A binder at this site had to satisfy two kinds of chemistry at once: exposed aromatic and aliphatic side chains that offered a surface to bury, and nearby lysines and arginines that needed water or polar partners. The target was a PH domain-containing protein from Actinomycetota, possibly represented here by a single domain, and the binder was a helical miniprotein of 83 residues.

Target sequence: MRPWEPGTPMFTPRKVPTVAIRDKMRANAAHVLQPGENIQAVFGAQTTSQYFALISYWIIIFSNAYRVVVVTDRRILVCRSGRMRMTPVNEVLRELPRNTRIGPPSGLWWRCETLGERLYVHKRFHKDVNAADGVTAS

Starting binder sequence: SMYYYFENFQKEADKILSDFKSGKLSKKRAIDLLVHSFYEAIFDYAEYVENTGNGDEEVFDKKVMKLAGLAWKYLIKIYKKIQ

Predicted complex (target, then binder):
Amino acid sequence: MRPWEPGTPMFTPRKVPTVAIRDKMRANAAHVLQPGENIQAVFGAQTTSQYFALISYWIIIFSNAYRVVVVTDRRILVCRSGRMRMTPVNEVLRELPRNTRIGPPSGLWWRCETLGERLYVHKRFHKDVNAADGVTAS
Amino acid sequence: SMYYYFENFQKEADKILSDFKSGKLSKKRAIDLLVHSFYEAIFDYAEYVENTGNGDEEVFDKKVMKLAGLAWKYLIKIYKKIQ
């Protein structure tokens, strides 16, 4: 007798939803959190302007670095990620107060100046930035 | 496959060029959309590889770099036609 099948999401079997990258970022961030600290948003960013792609392929490969920004109920963490992979959460490079307003983001690539370095945030993550700013930190 | 993501980028880039040539897009807007579409293809493929792979970093990098190289060559081809 088959019981009720709870918790299985309805999606096509061979296509993984785009939200899965955020789930991986969240999982990878566990080691930088304090006990009881809860993630409210995660998003990726890169250190090199997207327009350098028009100049040199080598800049994309060798000069760019990814960041994962982890917004928790306590603080905002800017973490080193990979050179090509954007889901690892490695060392915390910078910690900011949770009440830091990150956005609002705009355009197709947003130049973020609020996180202690210049970061470029692809439009696919702009909802995550807005979600973080929409949650009252205090 | 990689070629699905590359072909989608090619189609988007071709449409952007066509819209630029017909006057629907300014030069600046066309370039912005072209670069955006290039990174969309890379990020979409990177997500696919991330979710379907076994976590091997070297395999991930090799696959994503191959798409990035092919897409980059096409990006520059279309960019030169917009210039």

All structures and effects came from computation, and none was measured. In the starting model, binder helix 2 ran from target Y51 and L54, past W109 and R124, to K24 and R85. Binder helix 3 lay along the target's nonpolar stretch from A53 to I61 and reached M84 and R85. Each round was built on the running best and compared with it.

Round 1 tested E47N. Predicted verdict: neutral. On helix 2, binder E47 had rested against target I21 and hydrogen-bonded to its backbone. The shorter asparagine touched target V16 instead, while binder N51 gained a hydrogen bond to target K24 and binder E40 stopped packing against target H122. These gains and losses may have cancelled, and E47 stayed.

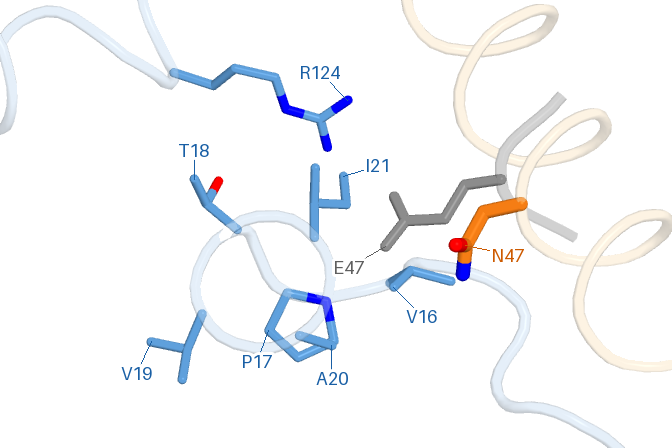
E47N near target V16, A20 and I21, with the old side chain in gray, the new one in orange and target residues in blue. Dashes in these pictures mark polar contacts in a single prediction; some don't hold up in repeat predictions, and the text doesn't count them.

Per the model, N51I in round 2 probably did not alter affinity. Binder N51 had only grazed target V16, P17 and A20. Isoleucine settled against A20, and binder E50 picked up target I21. A little more nonpolar contact at this edge apparently counted for little, so the starting design remained the running best.

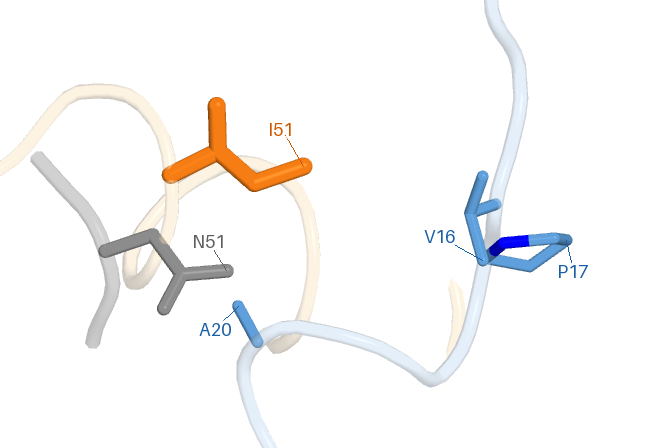
N51I beside target V16, P17 and A20.

In round 3, the modeled complex suggested that E57D tightened binding relative to the running best. Binder E57, on helix 3, had formed a salt bridge with target R85, and aspartate kept it. With one methylene fewer, aspartate may have paid less in flexibility to hold the same ion pair, although the contacts themselves did not explain the gain. E57D was carried forward.

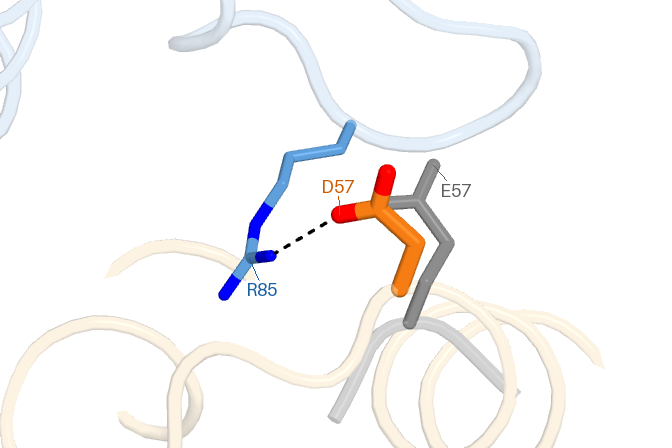
E57D with target R85.

The F43W variant of round 4 was predicted to bind worse. Binder F43, midway along helix 2, had sat in a pocket formed by target Y66, M86, W109, H122 and R124. Tryptophan traded Y66 and W109 for target I21 and F125. Nearby, binder E47 gained hydrogen bonds to the target backbone, and binder E50 lost its packing against target T87. The larger ring seemed to fit the pocket less well, and it was dropped.

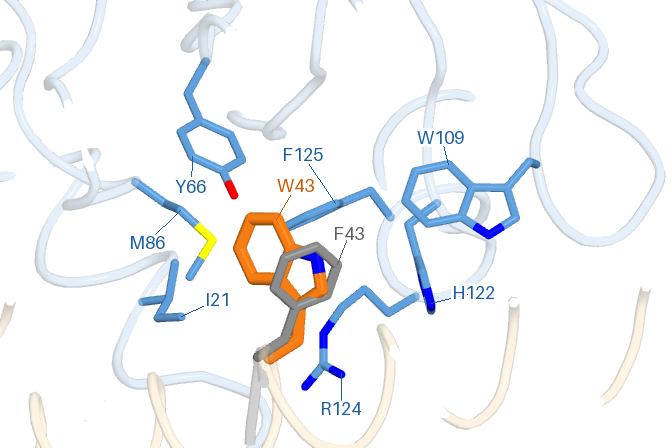
F43W among target I21, Y66, M86, W109, H122, R124 and F125.

Round 5 combined E50D and A68M. Predicted verdict: gain. On helix 2, binder D50 preserved the glutamate's salt bridge to target R85 and hydrogen bond to T87, and added a salt bridge to target K24. On helix 3, binder A68 had scarcely reached target Y57, whereas methionine lay against Y57, I60, I61 and M84. Binder N51 also gained a hydrogen bond to target K24, and binder F60 met target M84.

Both the extra charge pairing and the filling of a hydrophobic gap were plausible causes, but neither substitution was tested alone. Both entered the running best.

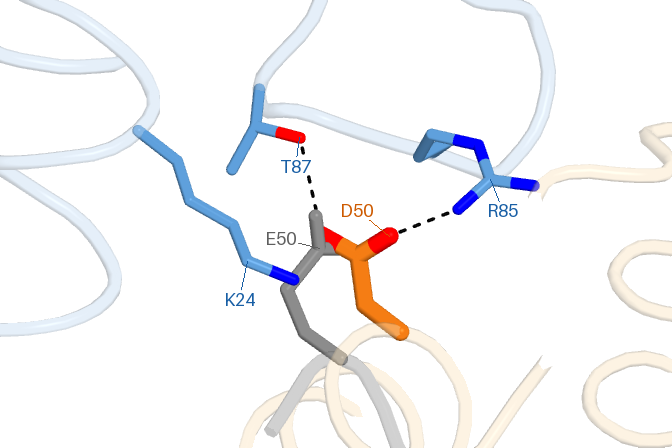
E50D with target K24, R85 and T87.

According to the model, D61Y in round 6 probably lowered affinity. Binder D61, on helix 3, had leaned on target M84, and tyrosine did the same without finding another partner. Binder E47 gained contact with target V16. The contacts gave no clear cause, though removing an acid near target R83 and R85 may have cost some electrostatic attraction. D61 was retained.

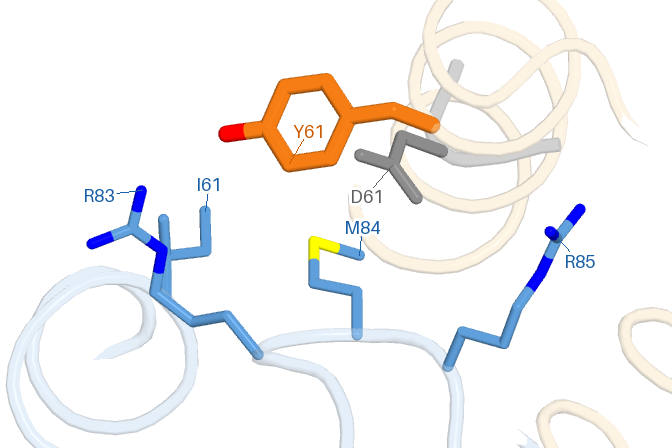
D61Y near target I61, R83, M84 and R85.

The complex modeled in round 7 suggested that F43L loosened binding. Leucine still reached target M86, H122 and R124 but lost the aromatic residues Y66 and W109, and the hydrogen bond from binder N51 to target K24 disappeared. Hydrophobicity alone seemed insufficient here, since a small branched side chain could not cover as much of the pocket as a flat ring. The running best kept F43.

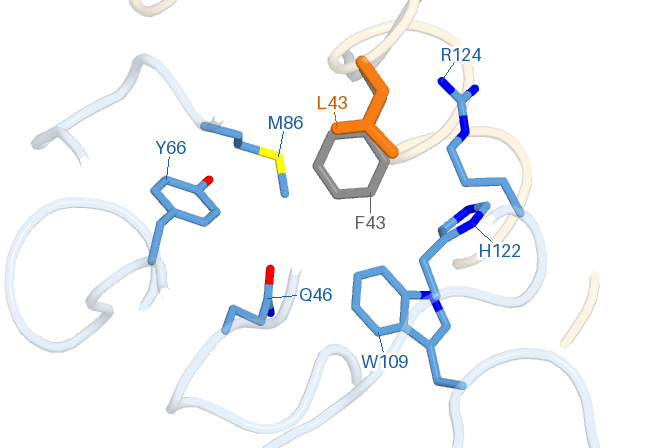
F43L among target Y66, M86, W109, H122 and R124.

Round 8's variant, L75N with Y79P, was predicted to bind far worse. Toward the end of helix 3, binder L75 had covered target A53 and L54, and binder Y79 had also rested on L54. The variant could not be placed reliably on the target, so its contacts were unknown. Asparagine put a polar amide where a hydrophobic group had been, and proline, lacking a backbone NH, tends to break helices. Either or both could have been responsible, and neither was kept.

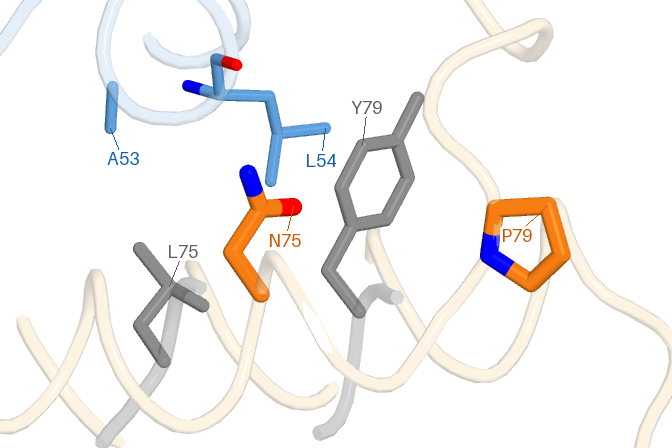
L75N and Y79P laid onto the earlier design's pose, beside target A53 and L54.

Round 9 paired V35M with D44A. Predicted verdict: a large loss. On helix 2, binder V35 had fitted against target Q50 and L54, while binder D44 had formed a salt bridge with target R124. No trustworthy bound arrangement emerged for the variant. Alanine necessarily gave up the charge, and methionine may have crowded a space suited to valine, but their shares could not be separated. Both were discarded.

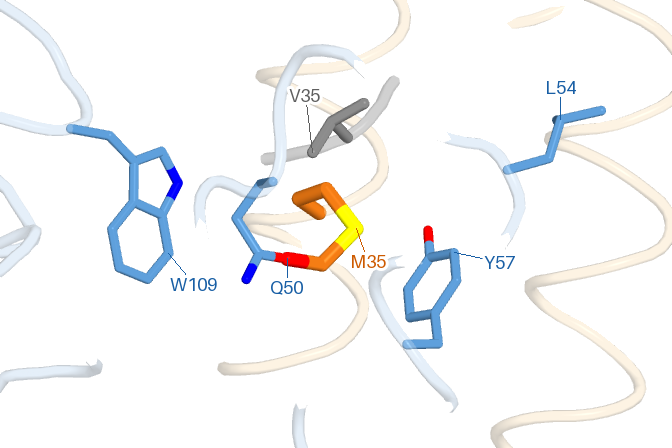
V35M with target Q50, L54, Y57 and W109.

Per the model, E47Y in round 10 probably reduced affinity. In the running best, binder E47 had touched target I21, whereas tyrosine spread across V16, A20, I21 and K24. Binder E12 and E40 gained salt bridges to target K15, but E40 lost its bonds to target H122 and R124, and binder F43 also lost R124. Since the small asparagine had been tolerated here, the ring's bulk may have won local contact at the expense of the neighboring pocket. E47 stayed.

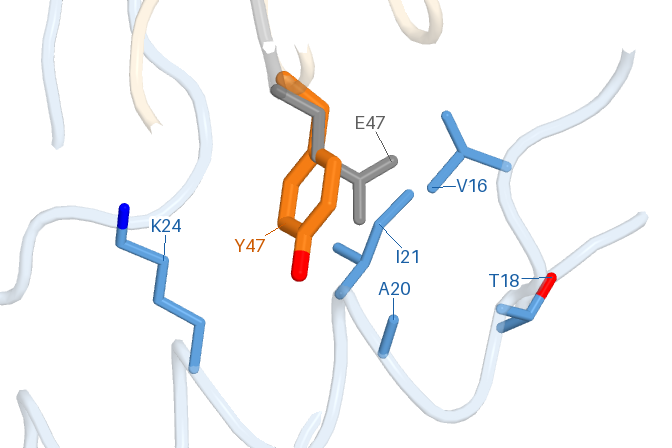
E47Y near target V16, A20, I21 and K24.

For round 11, the modeled complex suggested that G69F strengthened binding. Binder G69, on helix 3, had offered target Y57 only a backbone hydrogen bond, while phenylalanine set a ring against it. Binder W72 gained contact with target S56, and binder F43 lost target Y66. Covering the tyrosine was a likely benefit, and replacing a flexible glycine may also have steadied the helix. G69F joined the running best.

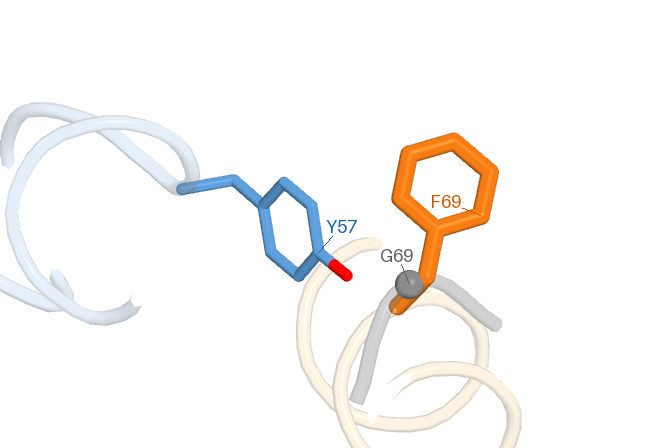
G69F beside target Y57.

The round 12 variant, carrying E40K and F69I, was expected from its model to bind far worse. Binder E40 had hydrogen-bonded to target H122 and paired with R124, but lysine did neither and touched target P6 instead. Binder I69 still met target Y57, although binder M65 and M68 lost their contacts with that tyrosine. Reversing a charge beside an arginine was a likely penalty, but the thinner cover on Y57 could also have mattered. Neither substitution was carried forward.

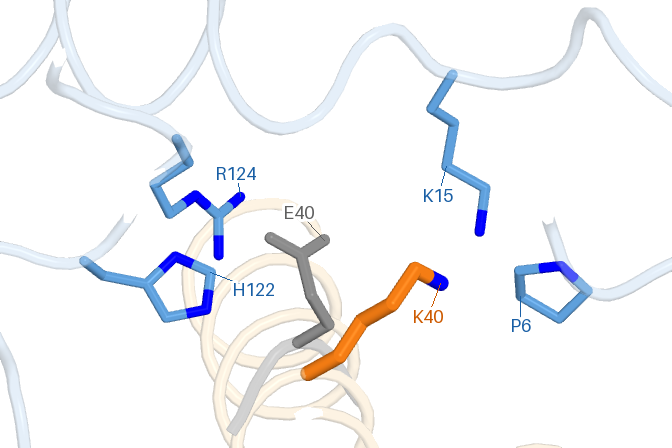
E40K with target P6, K15, H122 and R124.

Round 13 tested N51E. Predicted verdict: loss. By this stage binder N51 touched target V16 and hydrogen-bonded to K24. Glutamate made a salt bridge with K24 but left V16, and binder D50 stopped packing against target R85. Given that uncharged isoleucine had been tolerated earlier, an additional acid may have competed with D50 for the same lysine. N51 was retained.

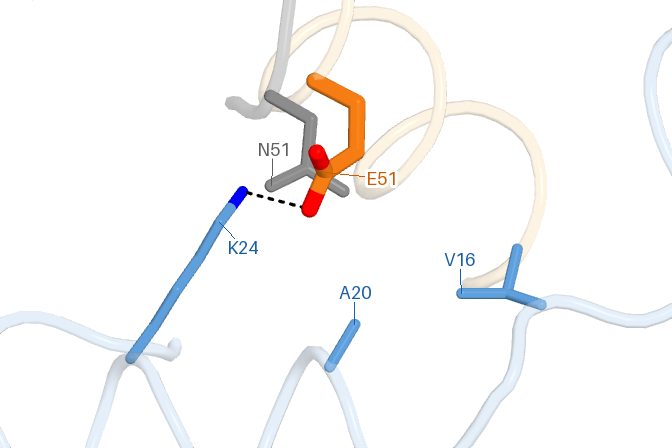
N51E near target V16, A20 and K24.

By the model's estimate, Y39W in round 14 probably left affinity unchanged. Binder Y39, on helix 2, had lain against target Q50, A53 and W109. Tryptophan kept these partners, reached target I60 and hydrogen-bonded to the Q50 backbone. However, binder M68 lost target M84 and binder W72 lost target S56, so gains on one helix were perhaps offset on the other. Y39 stayed.

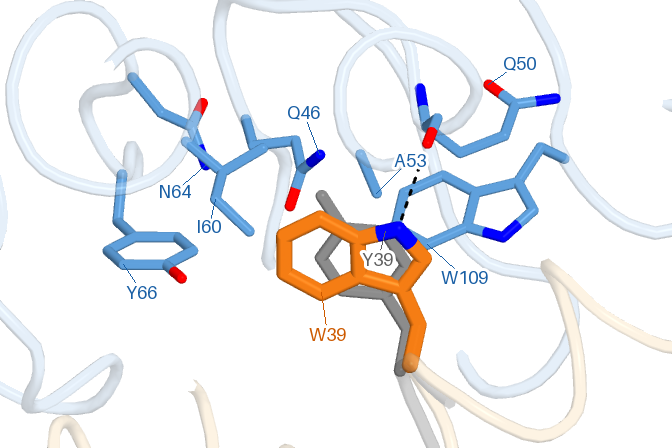
Y39W among target Q50, A53, I60 and W109.

In round 15, the modeled complex suggested that Y5W together with F43W weakened binding. On helix 1, binder Y5 had hydrogen-bonded to the backbone of target R14, whereas W5 made no lasting contact. Binder W43 kept the phenylalanine's partners, target M86, W109, H122 and R124, while binder Y4 gained target M10 and binder V35 gained target Y51. The missing hydrogen bond and the larger ring in the pocket were both possible causes, and the pair was dropped.

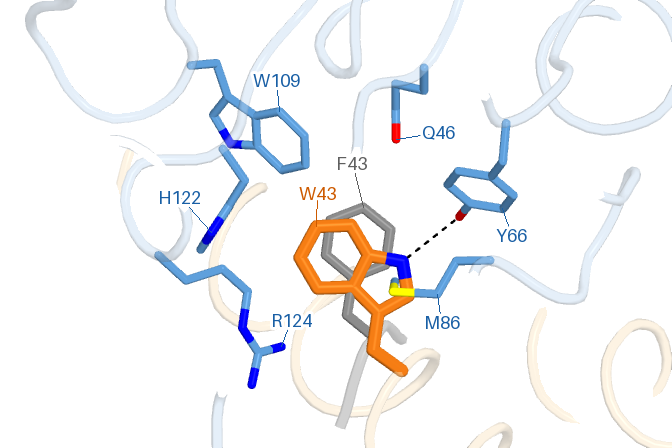
F43W, as made alongside Y5W, with target M86, W109, H122 and R124.

In round 16, the variant with F43W alone was predicted to bind worse than the running best. Tryptophan held the same pocket residues and added packing and a hydrogen bond with target Y66, while binder E47 gained a salt bridge to target K24. Elsewhere, binder F38 lost target A53, and binder D50 lost its backbone hydrogen bond to K24. Accommodating the indole may have disturbed the seating of helix 2. F43W therefore did not need Y5W to produce a predicted loss, and F43 was kept.

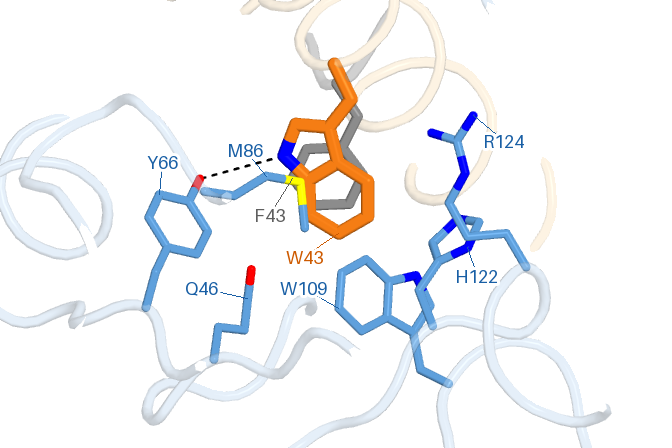
F43W alone among target Y66, M86, W109, H122 and R124.

Round 17 tested F6Y. Predicted verdict: neutral. Neither ring at this position on binder helix 1 made persistent contact with the target, so the added hydroxyl presumably had nothing there to act on. F6 stayed.

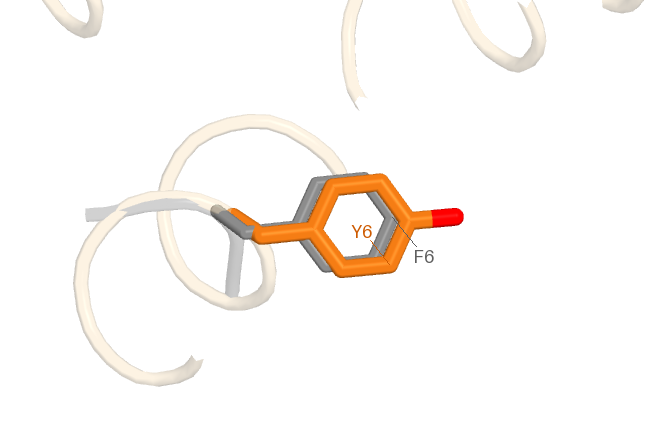
F6Y, with no target residue close enough to be drawn.

The best design overall carried E50D, E57D, A68M and G69F. It was predicted to bind far better than the starting design, and its interface was modeled with confidence.

Final binder sequence: SMYYYFENFQKEADKILSDFKSGKLSKKRAIDLLVHSFYEAIFDYAEYVDNTGNGDDEVFDKKVMKLMFLAWKYLIKIYKKIQ

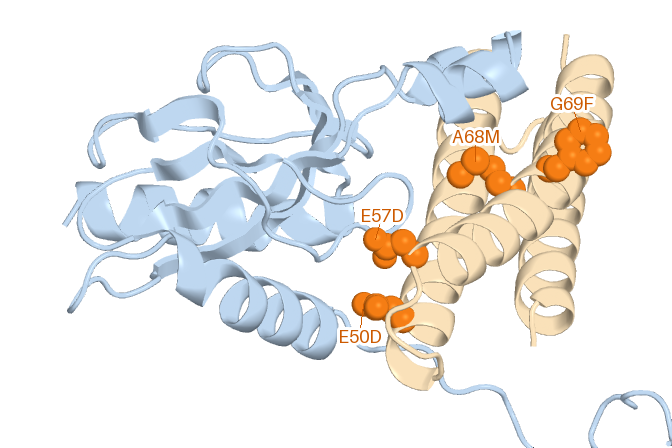
The whole final complex, with the target in pale blue, the binder in pale orange and the side chains that differ from the start as orange spheres.

The predictions favored a binder that covered the target's nonpolar stretch with a hydrophobic face on helix 3. That meant an aromatic ring at binder position 69 against target Y57, with M65, M68 and W72 around it, and binder L75, I76 and Y79 over target L54. On helix 2, they favored phenylalanine at position 43 over both leucine and tryptophan in the pocket lined by target M86, W109, H122 and R124. Acids met the target's basic groups: binder E40 and D44 at target R124, and short aspartates at binder positions 50 and 57 around target R85, with D50 also reaching K24. The support for D50 and M68 applied only to the pair.

Binder Y39W, E47N, N51I and F6Y were tolerated without predicted benefit. The predictions disfavored tyrosine at binder position 47 or 61 and glutamate at 51, even where new contacts appeared. The largest predicted losses all came from paired substitutions, which argued, without isolating any one cause, against removing or reversing the acids facing target R124 and against placing polar or helix-breaking residues over target L54.